# A nanobody against the UPF0102 protein HMPREF1250_0867

The target was the UPF0102 protein HMPREF1250_0867 from Negativicutes, or possibly one domain of it: MDTDKVWGKSGEDLAAAYLQEKKRYRLLTRNFRCACGEIDIIAKDGETVVFVEVKSRRSLSYGRPCEAVSRRKQAKLRYTAEAYLAARGMWQSPCRFDVIEVFAHPPRQPLVHHVVNAFWIE

The starting binder was a nanobody of 116 residues: QLQLVESGGGLVQAGGSMRLSCAASGTISTYAMGWHRQAPGKQRELVAKIFDVATEYDDSVKGRFTISRDNTKNTVYLQMNSLKVEDTAVYYCAAYRLLRPDDQYWGQGTQVTVSS

This is the structural model for those sequences.
């Protein structure tokens, strides 16, 4: 089958579709930026604001299928999440950090691995 | 432990201006910072808070008070203009983590007295 069409779709698009269609989260914002960082997807799971880091690979030859978010990246994500909450007046909202790994595996369909609550809020 | 020390309070006539300062013992750049006040016989109430570029003010002080911060000096300011007698209170500086709301630090307060 035509694996080239799967290859052209971004991992972030796949993660957003997964969250919306499979998990029924409400998407709020994509690619939110502040001075210190960027969050790929921000969504709601009920009342909980979910900050999502998307990790995608185009093929096995380019990377590792499981890659943790570094402590430095975690700190930037926490700061950026607080900036989002403050900018939206959501100073009291419950929240968490998730990671979605999207793995291209030709000739197969991309795999989506959702890690809920992927690292601690500090 | 982050320690916060307020200064700049005192006696001021109504219509006057005053600037409060809050010196922190360590880096504040990752904190939400705020000013609260407590008038005699009343509960402590939020006056203003700031994180990054986002600010929020109590309706009673909008347009008159401005919160700002200087992360290089680990200092937060409250500029108070057009002061009213009802602004009389002890003013407290606070540092928060929005993601960990139980993790709060408070100063000892500075008295502001507005006379008519």

Residues are numbered sequentially along each chain, not by an antibody scheme. Nothing was measured at the bench; every structure and outcome described here was predicted by computer.

The site on the target centred on a helical stretch bearing R78, Y79, E82, A83, L85 and A86. A loop after it presented W91 and Q92, a strand supplied C95 and F97, and I121 and E122 lay at the end of the chain. The nanobody met this surface mainly with two of its binding loops, CDR2 and CDR3. Each mutant was ranked against the parent sequence, meaning the best design up to that point.

## CDR3 and the helix it shared with CDR2

The first mutation was R to K at position 100 of CDR3, where the arginine rested against the target's I121 and E122. The prediction was that this exchange would leave binding essentially untouched, so the parent sequence stood. The lysine lay against the same residues, as might be expected when one long, positively charged side chain replaces another.

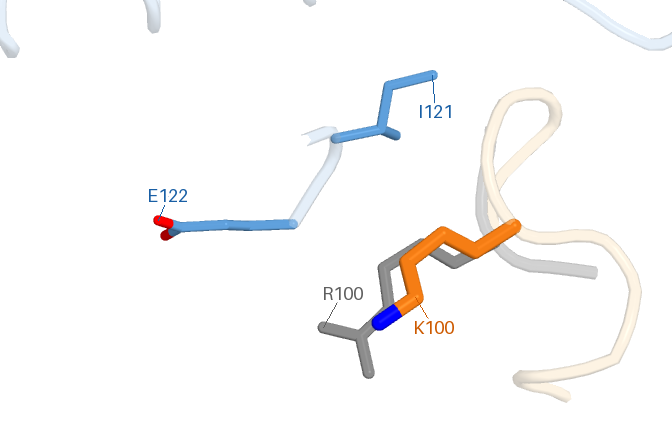
R to K at binder position 100 beside the target's I121 and E122, with the old side chain in gray, the new one in orange and target residues in blue. Throughout, dashed lines are the polar contacts of just the one model drawn; the text follows the consensus of the predictions, so the two can differ.

The binder's L98 leaned on the target's E82 and W91 and hydrogen-bonded to E82 through its backbone. Introducing L to K at position 98 loosened the modelled grip, and leucine stayed. The mutant could not be placed reliably on the target. A plausible cause was the cost of bringing a charge into a spot sheltered by the tryptophan ring, even with a glutamate nearby.

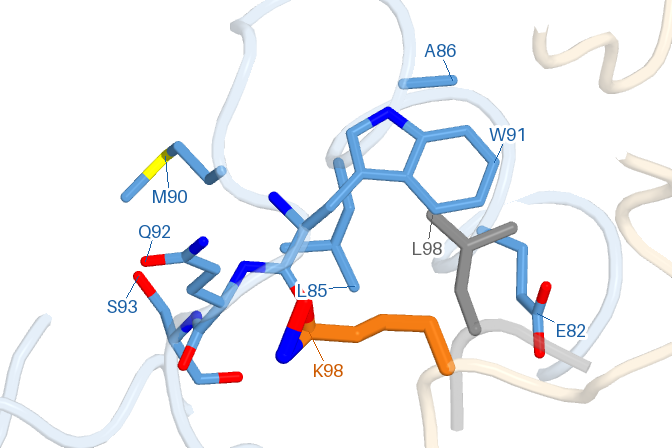
L to K at binder position 98, among target residues including E82, L85, A86 and W91.

R to E at position 100 reversed the charge of the side chain lying against the target's I121 and E122. With this mutation applied, predicted binding was reduced, and it was set aside. No dependable pose emerged, but repulsion between the new glutamate and E122 would be a reasonable explanation.

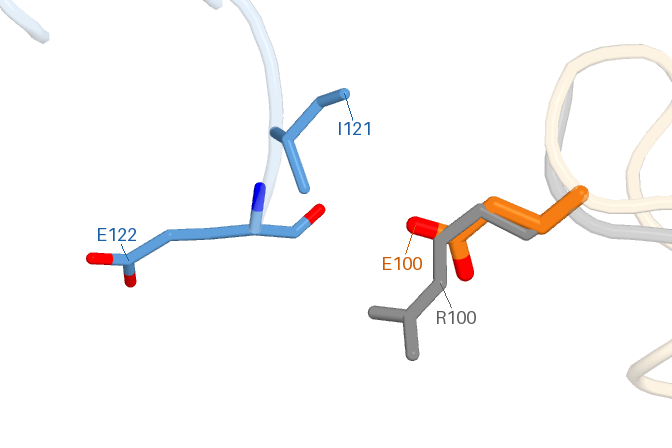
R to E at binder position 100, with the target's I121 and E122.

In CDR2, F to E at position 51 replaced a ring that spanned the target's Y79, E82, A83, A86 and W91. The mutant was computed to bind less strongly than the parent sequence and was dropped. Its contacts were uncertain. It had probably lost a broad nonpolar contact while placing a negative charge close to that of E82.

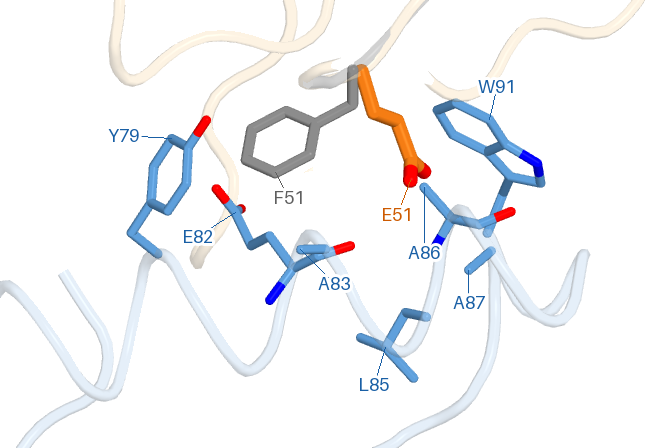
F to E at binder position 51, with the mutant laid onto the parent's pose near the target's Y79, E82, A83, A86 and W91.

R to A at position 100 trimmed the side chain that reached the target's I121 and E122 down to a methyl group. Binding would probably be unaffected, according to the prediction, and the parent sequence was retained. The mutant's position on the target was poorly defined, so the ranking alone suggested that the arginine's length and charge added little.

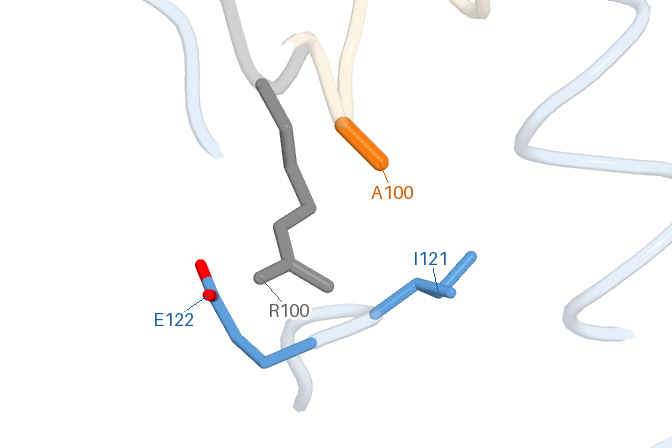
R to A at binder position 100, next to the target's I121 and E122.

The binder's L99 sat among the target's R78, E82, C95, F97 and I121, with its backbone hydrogen-bonded to E82. Grafting L to W at position 99 onto the parent sequence weakened its predicted hold, so leucine was kept. There was no trustworthy structure to inspect, but a recess between helix and strand that suited leucine may have been too small for tryptophan's rigid double ring.

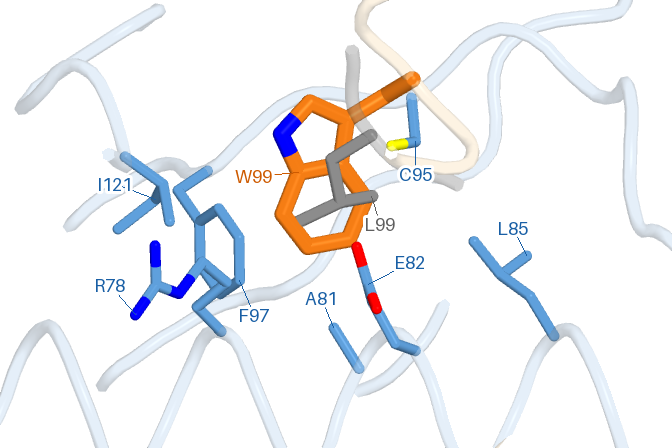
L to W at binder position 99, among target residues including R78, E82, C95, F97 and I121.

## Along the CDR3 loop

R to K at position 97 altered a residue that only grazed the target's E82. With lysine in place, predicted binding was enhanced, and this mutant became the parent sequence. The lysine's contact with E82 was just as marginal, so the contacts did not explain the gain.

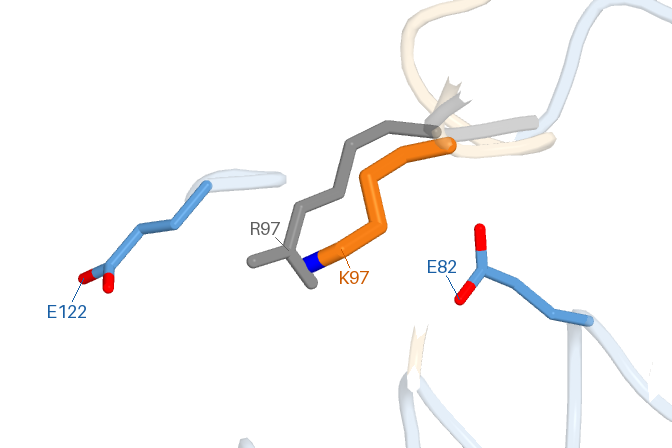
R to K at binder position 97, with the target's E82 and E122.

The next mutant carried R to F at position 100, where the arginine of the new parent lay against the target's E122. It was predicted to bind far less strongly and was discarded. No reliable pose was obtained. Since alanine had been tolerated, the likely trouble was the arrival of a bulky aromatic ring beside the charged end of the target, more than the loss of arginine.

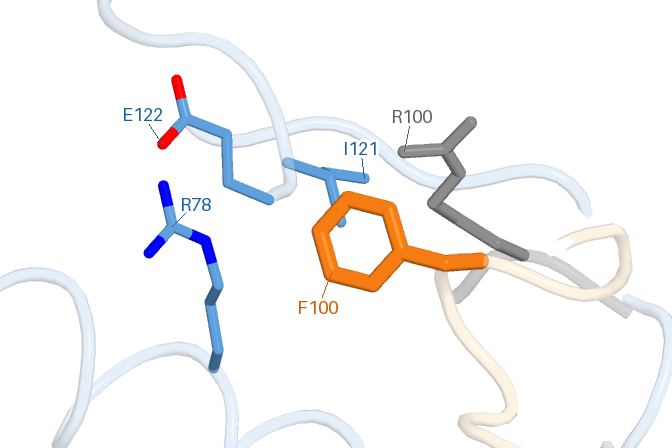
R to F at binder position 100, near the target's R78, I121 and E122.

Y to F at position 96 removed the hydroxyl from a ring that made only glancing contact with the target's W91 and Q92. The model indicated that binding would improve, and the mutation joined K97 in the parent sequence. The phenylalanine now packed against W91. Without a polar group needing water or a partner, the ring may have settled more easily beside the tryptophan.

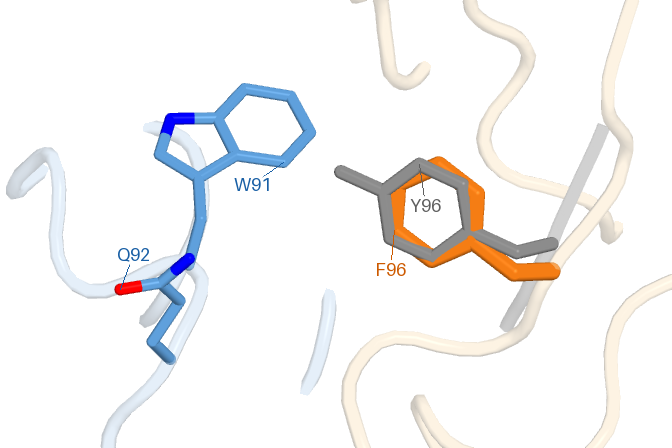
Y to F at binder position 96, beside the target's W91 and Q92.

## The helix face opposite CDR1 and CDR2

The binder's A54, in CDR2, touched the target's A86. Introducing A to Q at position 54 left the computed grip about the same, and alanine remained. The glutamine reached A87 as well as A86, but laying a flexible polar side chain across small methyl groups probably buried too little surface to matter.

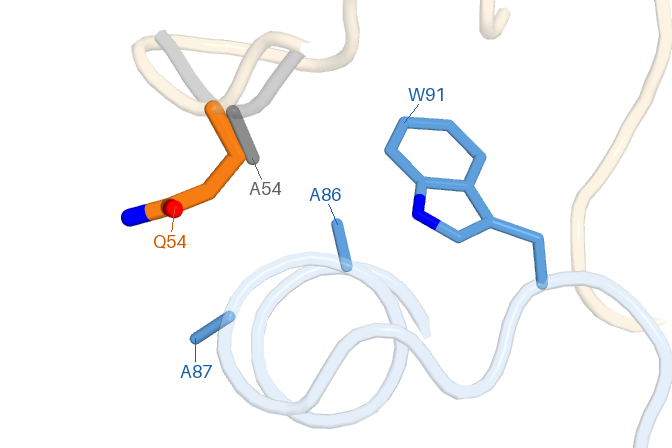
A to Q at binder position 54, with the target's A86, A87 and W91.

In CDR1, S to G at position 29 removed the side chain of a residue that just brushed the target's Y79. With this change, predicted binding was maintained, and the parent sequence kept its serine. Glycine brushed Y79 equally lightly, consistent with a peripheral position that contributed little.

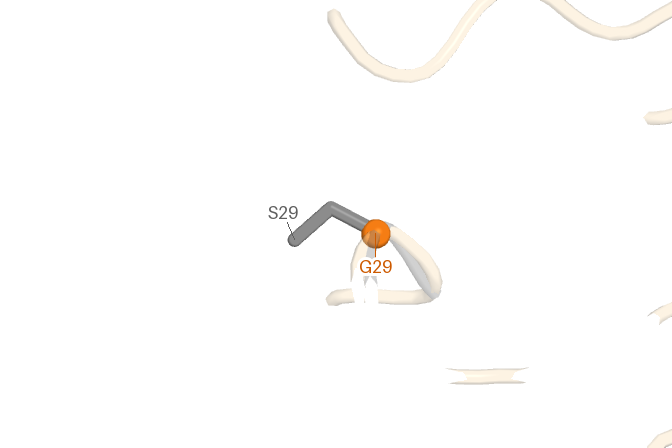
S to G at binder position 29, with no target residue close enough to be drawn.

F to Y at position 51 added a hydroxyl to the ring covering the target's Y79, E82, A83, A86 and W91. This mutant ranked below the parent sequence in predicted binding and was not taken forward. The tyrosine hydrogen-bonded to E82 and still met A86 and W91, but no longer packed against Y79 or A83. The new bond, which had to compete with water, apparently did not repay the lost fit.

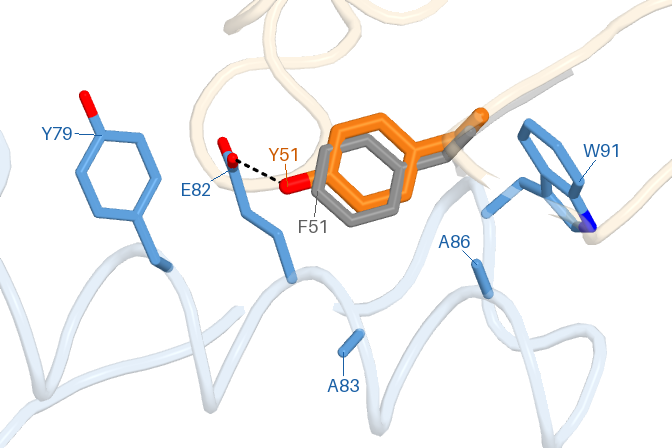
F to Y at binder position 51, against the target's Y79, E82, A83, A86 and W91.

## The nonpolar surface around the target's E82

L to D at position 99 put a short acidic side chain where leucine had nestled among the target's R78, E82, C95, F97 and I121. The prediction was that binding would be severely compromised, and the mutation was rejected. The complex could not be modelled with confidence. Aspartate would probably underfill the recess and bury a charge near E82, a cost that the neighbouring R78 seemed unable to offset.

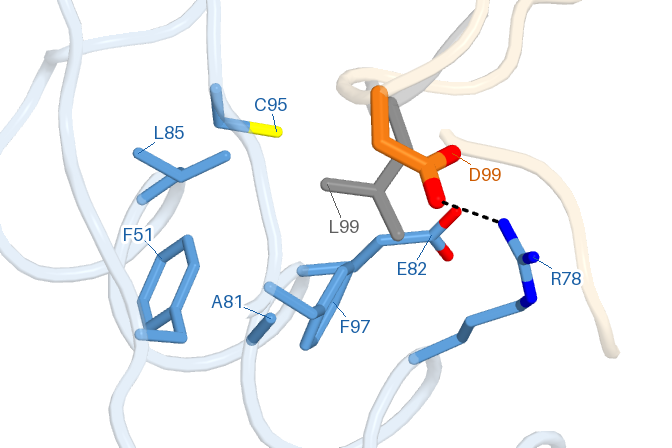
L to D at binder position 99, among target residues including R78, E82, L85, C95 and F97.

In the parent sequence at this stage, L98 contacted the target's E82, L85, A86 and W91 and retained its backbone hydrogen bond to E82. Grafting in L to I at position 98 tightened the predicted grip, and the mutation was carried forward with F96 and K97. Isoleucine kept the same partners and the same bond, so the contacts alone gave no reason. Its branch lies closer to the backbone, which may have steadied the loop or refined the fit.

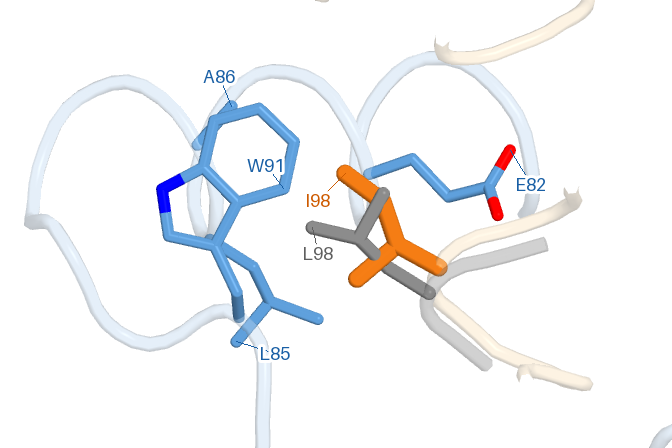
L to I at binder position 98, with the target's E82, L85, A86 and W91.

## The target's W91 loop and C-terminus

E to W at position 56 replaced a CDR2 glutamate that both lay against the target's W91 and hydrogen-bonded to it. With the mutation applied, binding was expected to stay about level, and the glutamate was retained. The new tryptophan touched W91 without the hydrogen bond. Its larger surface may have roughly made up for that loss.

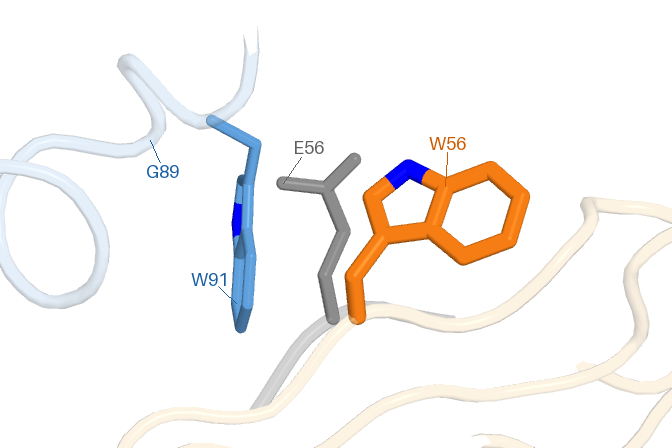
E to W at binder position 56, beside the target's G89 and W91.

Another CDR2 mutant carried K to F at position 49, where the lysine also rested on the target's W91. Its computed binding was much weaker than that of the parent sequence, so lysine stayed. The phenylalanine still touched W91, but the binder's F51 lost its own contact with that residue. The rigid ring had probably crowded an arrangement that a slender, flexible lysine could accommodate.

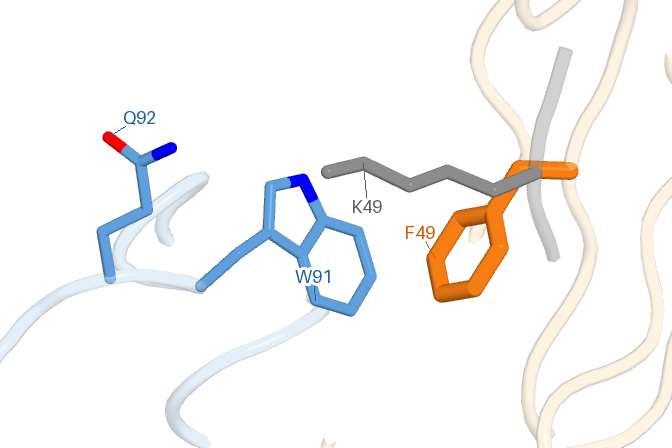
K to F at binder position 49, near the target's W91 and Q92.

R to N at position 100 shortened a residue that, in this parent, lay against the target's I121 and E122 and hydrogen-bonded to the backbone of I121. The model suggested that binding would be little changed, and the parent sequence stood. Asparagine made no consistent contact with the target, which again implied that the arginine's contacts were dispensable.

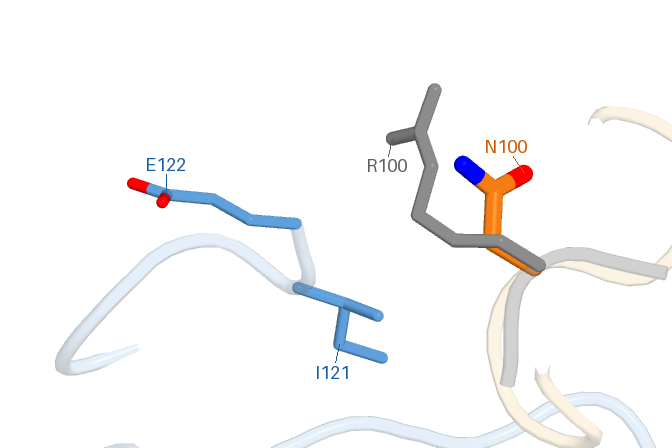
R to N at binder position 100, with the target's I121 and E122.

## The interface as a whole

The highest-ranked design combined Y to F at position 96, R to K at position 97 and L to I at position 98. With these conservative CDR3 mutations it was predicted to bind far better than the starting nanobody, although its interface was modelled with only moderate confidence.

Its sequence was: QLQLVESGGGLVQAGGSMRLSCAASGTISTYAMGWHRQAPGKQRELVAKIFDVATEYDDSVKGRFTISRDNTKNTVYLQMNSLKVEDTAVYYCAAFKILRPDDQYWGQGTQVTVSS

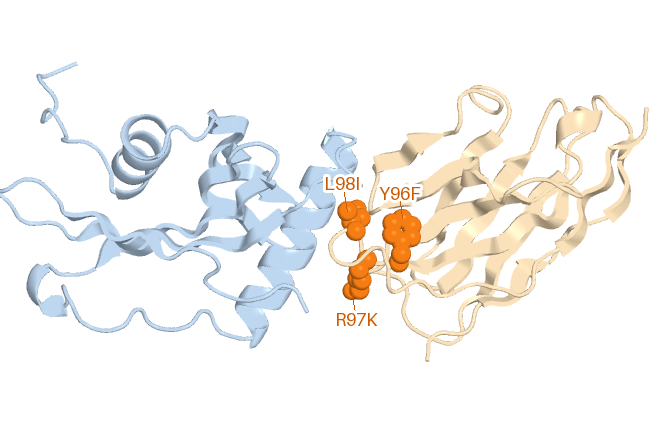
The whole final complex, with the target in pale blue, the binder in pale orange and the side chains that differ from the start as orange spheres.

The predictions favored a binder that covered the target's helix and W91 with closely fitting nonpolar side chains. That meant phenylalanine at position 51 across the helix, leucine at 99 in the recess by the target's C95 and F97, and isoleucine at 98 and phenylalanine at 96 against W91. The backbone at binder positions 98 and 99 hydrogen-bonded to the target's E82. Lysine was preferred to phenylalanine at 49 and, for no evident structural reason, to arginine at 97.

Binder positions 29, 54 and 56 each tolerated the one alternative tried, while 100 accepted arginine, lysine, alanine or asparagine but not glutamate or phenylalanine. The predictions argued against charged side chains at 51, 98 and 99, extra bulk at 49 and 99, and a hydroxyl at 51 that gained a hydrogen bond at the expense of packing.